# A minibinder against a GxxExxY protein

The target is a GxxExxY protein from Candidatus Uhrbacteria, or possibly one domain of it. Its site spans a helical face, an exposed strand edge and neighboring loops. The binder has 66 residues, with two helices and two short strands.

Target sequence: MEELSNKADLSYEVVGACFEAYNEVGFGHREKIYYKAIAICLEKRGLTFIQQKRIPVFCHGKKVGDYLVDFLIGDQIILELKVGERFKLNDYKQLKSYLVSFNKPLGLLVRFGEDGVTYTRILPPIQTTPNS

Starting binder: QLTQDLRDLILQDRVMAKAAGDEPEEIPIDPGEPQIYPVITFPTKEAYDAAFEEFKVARAAARAAQ

The two are predicted to dock like this:
């Protein structure tokens, strides 16, 4: 067991699981196929995770909706599988919001294309300190 | 200023993006200091793994220079 607590090494293993899923099932499948394949590959790597973590949204104590987080991995990384040809600004903002809401240090957006696997890593907002 | 984890993550993004041939722009999601979110594409897991080996070498060198 080499890399466990270092976020760069954990991030590498998580994206590696996404590549393994892509290689095993091939391009052109519906999102839920990749979602299940990624879960299998994370398990094979010995990574712990929660799928479909629900984030409720409230207005004056009344629930107005939910967001579902695709994966929370190692209690540190939120992974979102996105469809489309590019990541949109709202994808980044939404994942940052999830990182803040769950107090997690690292996010990953991943998408699959004919040219391979595309990813980007997202950090929570930097907290500024006034008067230094 | 920066933790070692954050330094490693920033270095990893730079090494991986260069290996992939991607030079993406910073994405200014929030005001204040810009955050680096390179968008990185590898065609195969083998290319991705090879780039990570380059990162491990660069990480060791950077830590030795501290």
């Amino acid at each position: 067991m080499e890399e466990l607590s270092n976020k760069a090494d954990l991030s590498y293993e998580v994206v590696g699981a996404c590549f393994e899923a892509y290689n095993e099932v091939g391009f052109g499948h519906r999102e839920k196929i990749y979602y299940k394949a990624i879960a299998i590959c994370l398990e094979k790597r010995g990574l712990t995770f929660i799928q479909q973590k629900r984030i409720p949204v409230f207005c004056h104590g009344k629930k107005v909706g939910d967001y579902l987080v695709d994966f929370l991995i190692g209690d540190q990384i939120i992974l979102e599988l996105k469809v489309g040809e590019r990541f949109k600004l709202n994808d980044y903002k939404q994942l940052k919001s999830y990182l803040v809401s769950f107090n997690k240090p690292l996010g990953l957006l991943v998408r699959f294309g004919e040219d391979g696997v595309t990813y980007t890593r997202i950090l929570p907002p930097i907290q500024t300190t006034p008067n230094s | 200023q920066l933790t070692q984890d954050l330094r490693d993550l920033i270095l990893q993004d730079r090494v991986m993006a260069k290996a992939a041939g991607d030079e993406p722009e910073e994405i200014p999601i929030d005001p204040g200091e810009p955050q680096i979110y390179p968008v990185i594409t590898f065609p195969t897991k083998e290319a991705y793994d090879a780039a990570f080996e380059e990162f491990k070498v660069a990480r060791a060198a950077a830590r030795a220079a501290q």

All structures here are computer models, and every outcome is a prediction drawn from them, not a measurement. Each step alters the working design, the best so far. Replaced residues belong to the binder, and the partners they touch belong to the target.

## The helical face and strand edge

Q: Leu6 grazes target Leu123, Phe42 packs against Phe19 and Tyr119, and Phe52 against Asp9 and Tyr12. What does Leu6Tyr/Phe42Trp/Phe52Ala do?

A: It ranks worse. Tyr6 packs against Leu123 and Ile126, and Trp42 keeps the same partners, but Ala52 loses Asp9. Removing that ring may leave the helical face poorly covered.

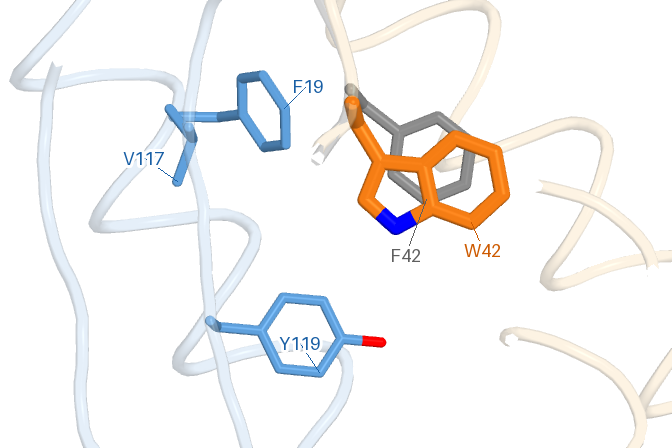
Phe42Trp beside target Phe19, Val117 and Tyr119, with the old side chain gray, the new orange and the target blue. Only one of the repeated predictions is pictured each time, with dashes for its possible hydrogen bonds; the discussion ignores those that don't recur across predictions.

Q: Ala19 has no lasting partner. Tyr48 lies on Tyr12, Val15, Phe19 and Tyr119, hydrogen-bonding to Tyr12's backbone, while Phe52 covers Asp9 and Tyr12. How does Ala19Glu/Tyr48Phe/Phe52Tyr fare?

A: It ranks about the same, so the working design stays. Glu19 finds no partner, Phe48 loses the hydrogen bond but adds Gly16, and Tyr52 bonds to Asp9. The hydroxyl at 48 seems dispensable.

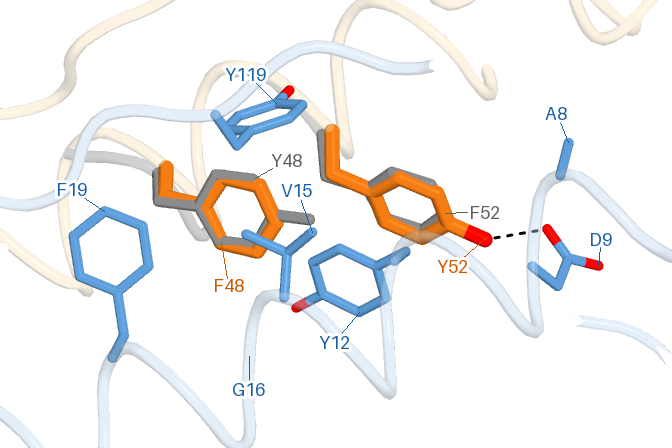
Tyr48Phe/Phe52Tyr near target Asp9, Tyr12, Val15 and Phe19.

Q: Gln35 hydrogen-bonds to target Lys96, Ile40 pairs backbones with Tyr119 and packs against it, and Phe55 rests on Ala8. What about Gln35Arg/Ile40Lys/Phe55Met?

A: It ranks far worse. Arg35 and Met55 lose steady contact, while Lys40 keeps its partner. Positive charges near target Lys96 and Arg121 may be unwelcome.

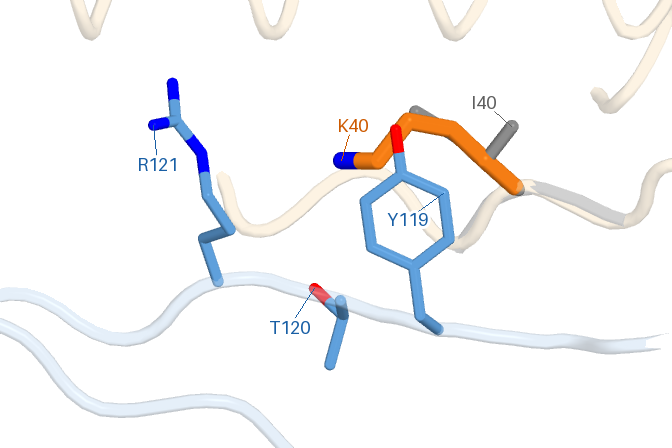
Ile40Lys beside target Tyr119, Thr120 and Arg121.

Q: Leu9 touches target Lys7, Ala8, Leu106 and Arg121, and Tyr48 covers the patch around Tyr12. What follows from Leu9Ile/Tyr48His?

A: The design ranks worse. Ile9 trades Ala8 and Leu106 for Leu123. His48 keeps the packing without the hydrogen bond, and may be too polar for this greasy patch.

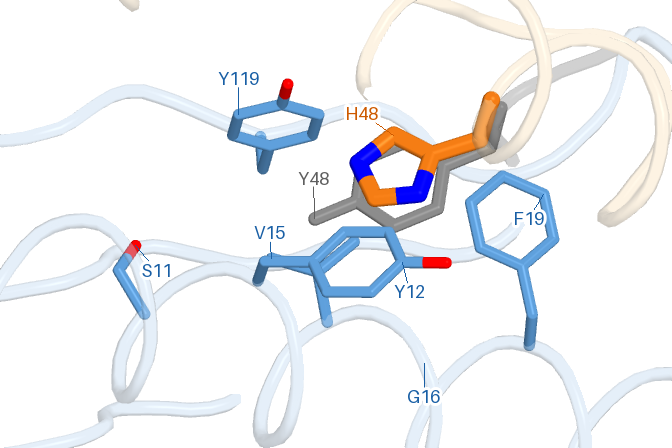
Tyr48His among target Tyr12, Val15, Phe19 and Tyr119.

Q: Gln35 bonds to Lys96, Lys45 lies on Phe19 near the like-charged target Arg45, and Tyr48 sits by Tyr12. Where does Gln35Glu/Lys45Gln/Tyr48Met land?

A: It ranks level and is not kept. Glu35 forms a salt bridge to Lys96 as binder Asp30 loses its own. Gln45 bonds to Gly16 and Asn23, while Met48 loses Tyr119 and the hydrogen bond. Gains and losses may cancel.

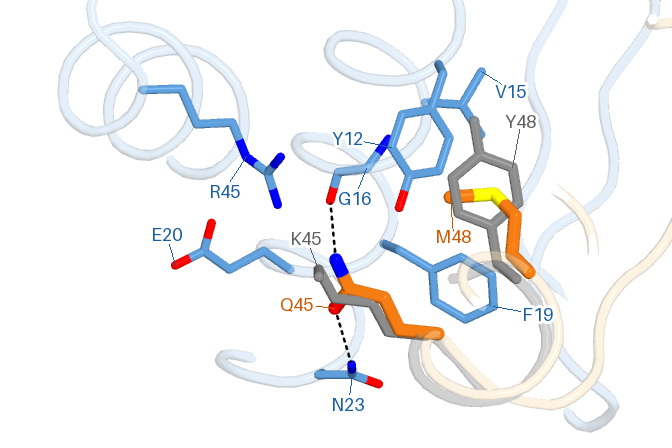
Lys45Gln/Tyr48Met near target Tyr12, Gly16, Phe19 and Asn23.

## The loops and strands

Q: Pro34 has no stable partner, and Pro43 only brushes target Asp115 and Gly116. What does Pro34Phe/Pro43Lys bring?

A: It ranks better and becomes the working design. Phe34 settles against Lys96, Leu99, Leu123, Pro124 and Pro125, while Lys43 stays peripheral. Covering this largely nonpolar patch is the likely gain, though both replacements arrive together and binder Glu25 also picks up contacts.

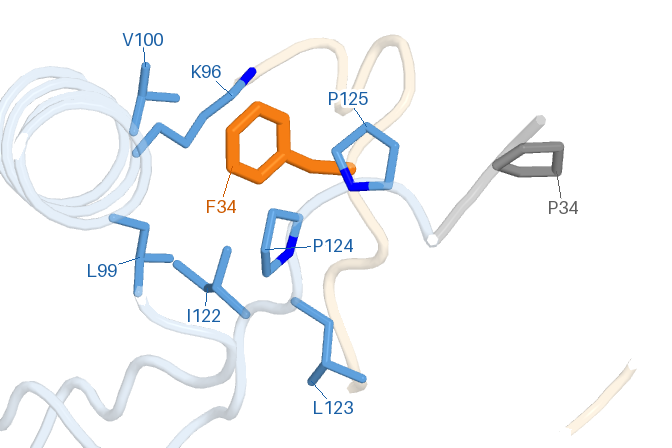
Pro34Phe near target Lys96, Leu99 and Pro124, with the old binder overlaid on the new pose.

Q: Val39 rests on target Phe87, and Phe52 on Asp9 and Tyr12. How does Val39Pro/Phe52Tyr compare?

A: The ranking hardly moves, and neither replacement is kept. Pro39 holds Phe87, and Tyr52 swaps packing on Asp9 for a hydrogen bond. Both appear tolerated.

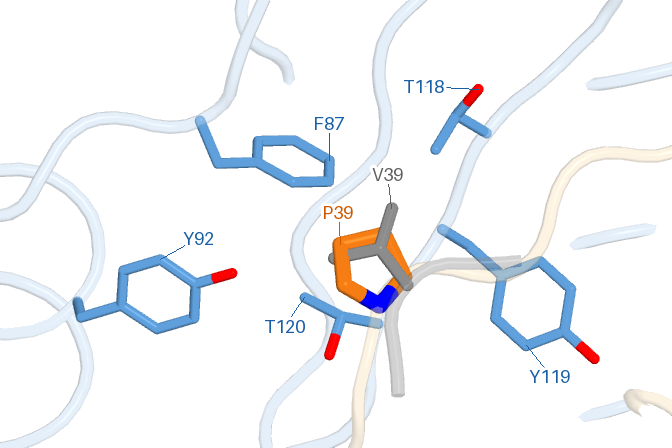
Val39Pro near target Phe87 and Thr120.

Q: Ile29 now packs against Leu89, Tyr92 and Lys93, Gln35 pairs backbones with Leu123, and Thr44 skims Phe19. What comes of Ile29Phe/Gln35Trp/Thr44Phe?

A: This step ranks worse. Phe29 loses its hold, while Trp35 and Phe44 gain no partners. The added bulk apparently finds nothing to fill.

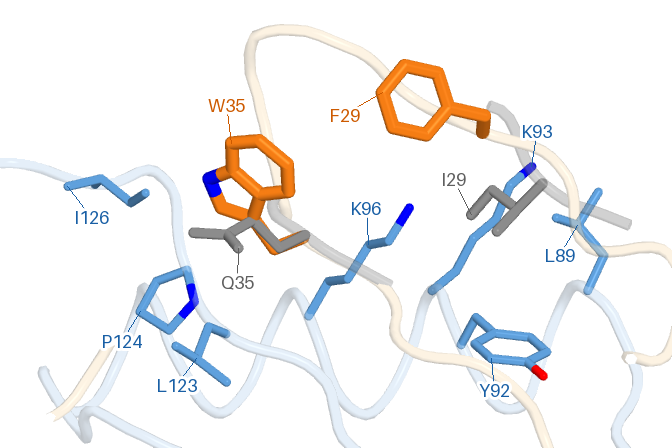
Ile29Phe/Gln35Trp near target Leu89, Tyr92, Lys93 and Leu123.

Q: Tyr37 lies along Thr120, Arg121 and Leu123, Phe42 meets Phe19 and Tyr119, and Arg59 forms a salt bridge with Asp9. And Tyr37Phe/Phe42Glu/Arg59Met?

A: The result ranks far worse. Phe37 preserves its contacts, but Glu42 loses Tyr119 and Met59 cannot form the bridge. Placing a carboxylate among aromatic rings is probably costly.

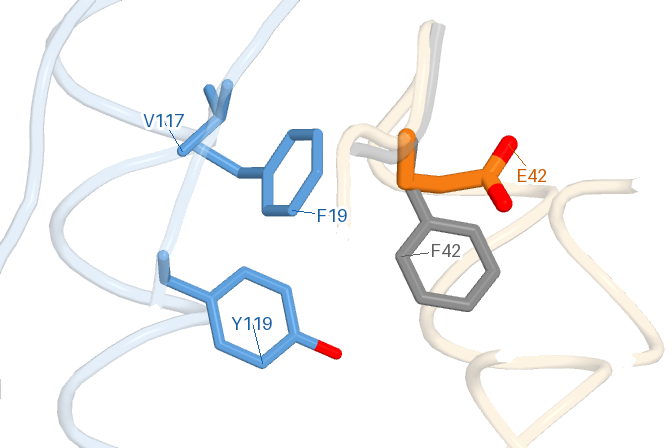
Phe42Glu beside target Phe19, Val117 and Tyr119.

Q: Tyr37's backbone bonds to target Thr120 and Arg121, and Phe52 covers Asp9 and Tyr12. What happens with Tyr37Leu/Phe52Tyr?

A: It ranks worse. Tyr52 bonds to Asp9, but Leu37 retains only packing on Arg121. Since Tyr52 was tolerated earlier, the lost strand pairing in this model is the likelier cause.

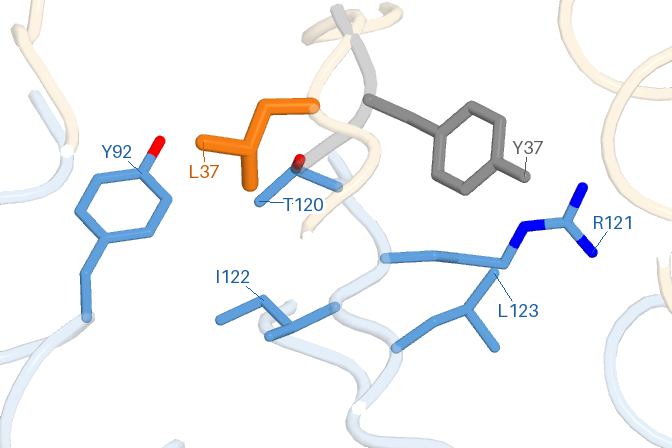
Tyr37Leu along target Thr120, Arg121 and Leu123.

Q: Asp13 now only grazes target Arg121, and Ile40 pairs with and packs against Tyr119. How does Asp13Gln/Ile40Trp do?

A: Far worse, although both positions keep their contacts, which leaves the drop unexplained. Lysine at 40 also accompanied a large drop, so isoleucine's shape and strand preference may matter.

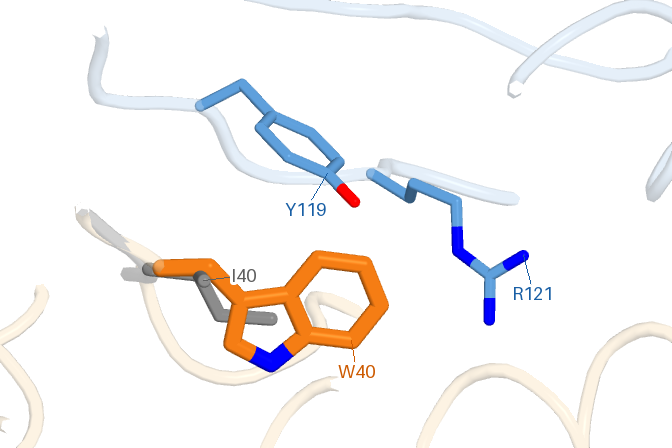
Ile40Trp beside target Tyr119 and Arg121.

Q: Ile29 reaches Leu89, Tyr92 and Lys93, and Phe55 covers Ala8. What is the effect of Ile29Val/Phe55Met?

A: The pair ranks worse. The shorter Val29 misses Lys93, and Met55 again leaves Ala8. Either loss of packing could be responsible.

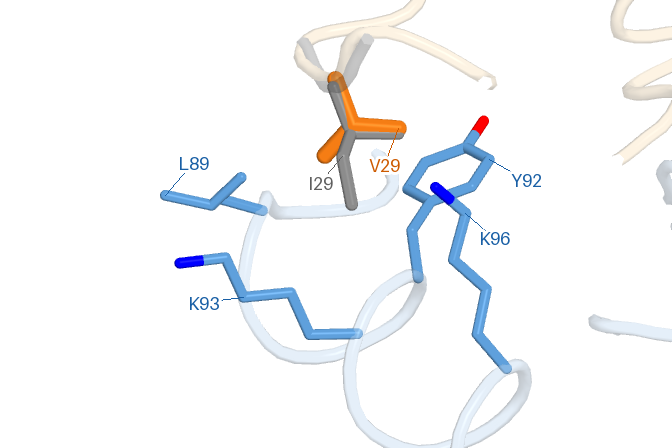
Ile29Val near target Leu89, Tyr92 and Lys93.

Q: Asp8 hydrogen-bonds to target Asn6, and Phe34 occupies the patch by Leu99. What does Asp8Glu/Phe34Met change?

A: It ranks worse. Glu8 only brushes Asn6, and Met34 has no steady partner. A flexible chain seems a poor substitute for the ring.

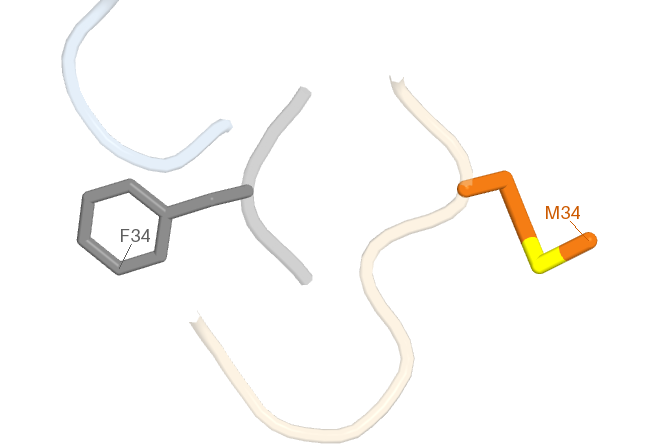
Phe34Met with the old binder overlaid on the new pose, and no target residue near enough to draw.

## The first helix and the strand beside it

Q: Leu9 packs against Lys7 and Ala8, it and Gln12 both bond to Arg121, Gln12 also bonds to Ala8, and Pro38 skims Tyr119 and Thr120. What about Leu9Arg/Gln12Phe/Pro38Leu?

A: This combination ranks far worse. Arg9 puts positive charge beside Arg121, Phe12 packs without hydrogen bonds, and Leu38 stays marginal. Repulsion and lost bonds plausibly add up.

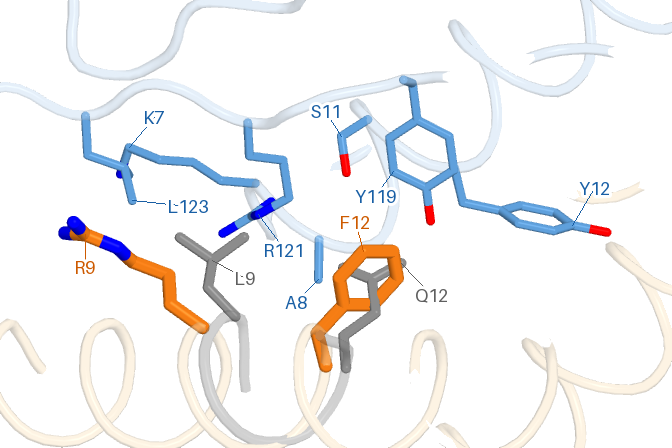
Leu9Arg/Gln12Phe near target Lys7, Ala8, Arg121 and Leu123.

Q: Ile29 lies by Tyr92 and Lys93, Lys45 faces target Arg45, and Arg59 pairs with Asp9. How does Ile29Val/Lys45Glu/Arg59Lys fare?

A: It ranks worse. Glu45 gains a salt bridge to Arg45 and a bond to Asn23, but Val29 loses Lys93 and Lys59 hardly reaches Asp9. Those losses may outweigh the new charge pair.

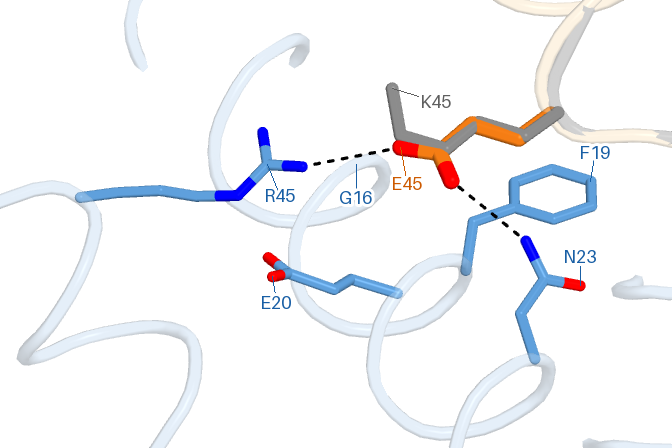
Lys45Glu near target Phe19, Asn23 and Arg45.

Q: Asp5 forms a salt bridge with target Lys7, Asp8 bonds to Asn6, and Lys43 brushes Phe19, Asp115 and Gly116. What follows from Asp5Tyr/Asp8Ile/Lys43Asn?

A: A worse ranking. Tyr5 packs against Leu4, Lys7, Leu123 and Ile126, Ile8 touches Ser5, and Asn43 bonds to Asp115's backbone. The extra packing apparently cannot replace the aspartates' polar contacts.

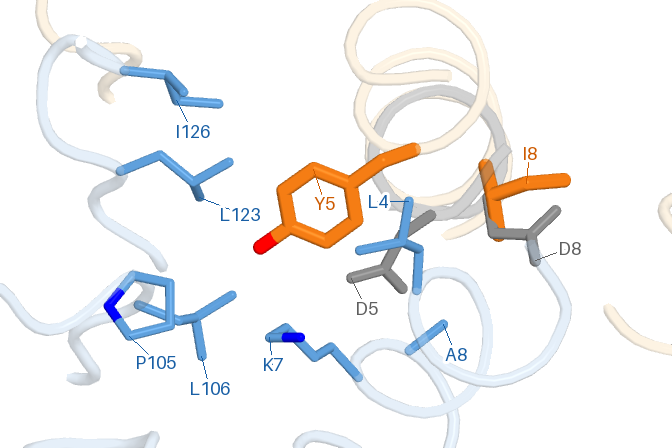
Asp5Tyr/Asp8Ile near target Leu4, Lys7, Leu123 and Ile126.

Q: With Asp8 bonded to Asn6 and Ile40 against Tyr119, where does Asp8Gln/Ile40Val land?

A: It ranks worse. Both keep their contacts, so the cause is unclear, though binder Asp5 loses its hydrogen bond and packing with Lys7.

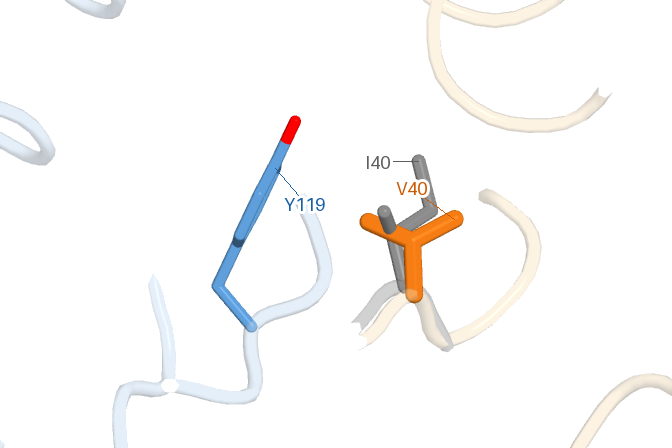
Ile40Val beside target Tyr119.

Q: Asp13 grazes Arg121, Tyr37 pairs with the target strand, and Val39 touches Phe87. What does Asp13Tyr/Tyr37Leu/Val39Pro do?

A: It ranks better, and all three replacements enter the working design. Tyr13 stays marginal, Pro39 adds Thr120, and Leu37 this time keeps the backbone bonds. Proline may steady the strand, but it brought no gain earlier, so the credit belongs to the combination.

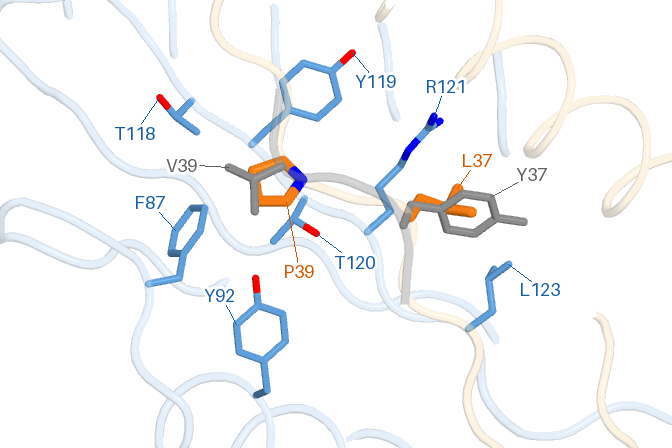
Tyr37Leu/Val39Pro near target Phe87, Thr120, Arg121 and Leu123.

Q: Asp8 bonds to Asn6, Ile29 now lacks a steady partner, and Pro38 skims Tyr119 and Thr120. What comes of Asp8Asn/Ile29Asn/Pro38Tyr?

A: The step ranks worse. Asn8 loses the hydrogen bond, Asn29 just brushes Ile126, and Tyr38 gains nothing. The lost bond may contribute, as may changes in loop shape.

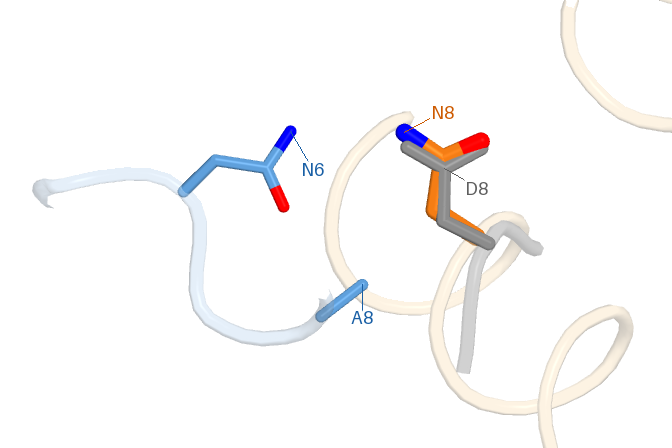
Asp8Asn beside target Asn6 and Ala8.

## The whole interface

The best design carries Asp13Tyr/Pro34Phe/Tyr37Leu/Val39Pro/Pro43Lys. It ranks far better than the start, with a confidently predicted interface.

Final binder: QLTQDLRDLILQYRVMAKAAGDEPEEIPIDPGEFQILPPITFKTKEAYDAAFEEFKVARAAARAAQ

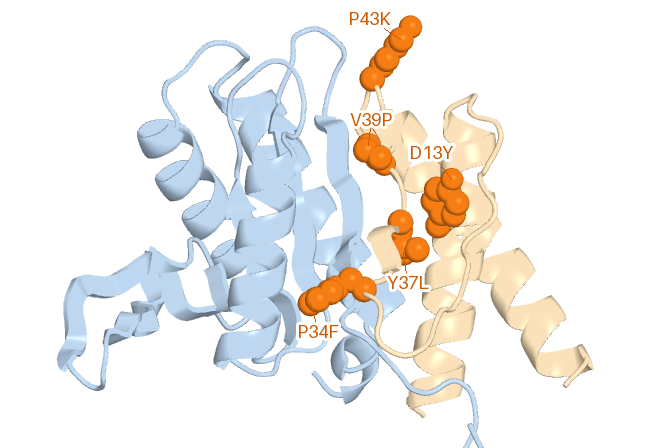
The final complex, with the target pale blue, the binder pale orange and the changed side chains as orange spheres.

What does this target want? The predictions favor backbone pairing from binder positions 35, 37, 40 and 42 along target Val117 to Leu123. They favor isoleucine at 40, phenylalanine at 34 by target Leu99 and Pro124, and leucine at 37 alongside Pro39 and Tyr13.

On the helical face, they favor aromatic rings at binder 42, 52 and 55, and a large, mostly nonpolar side chain at 48. Around the edges, they favor keeping binder Asp5, Asp8, Leu9, Gln12 and Arg59.

Since replacements always came in groups, the cautions are inferences: avoid charge among the target's aromatic rings, added positive charge near its Arg121, bulk that finds no partner, and changes that loosen the strand pairing.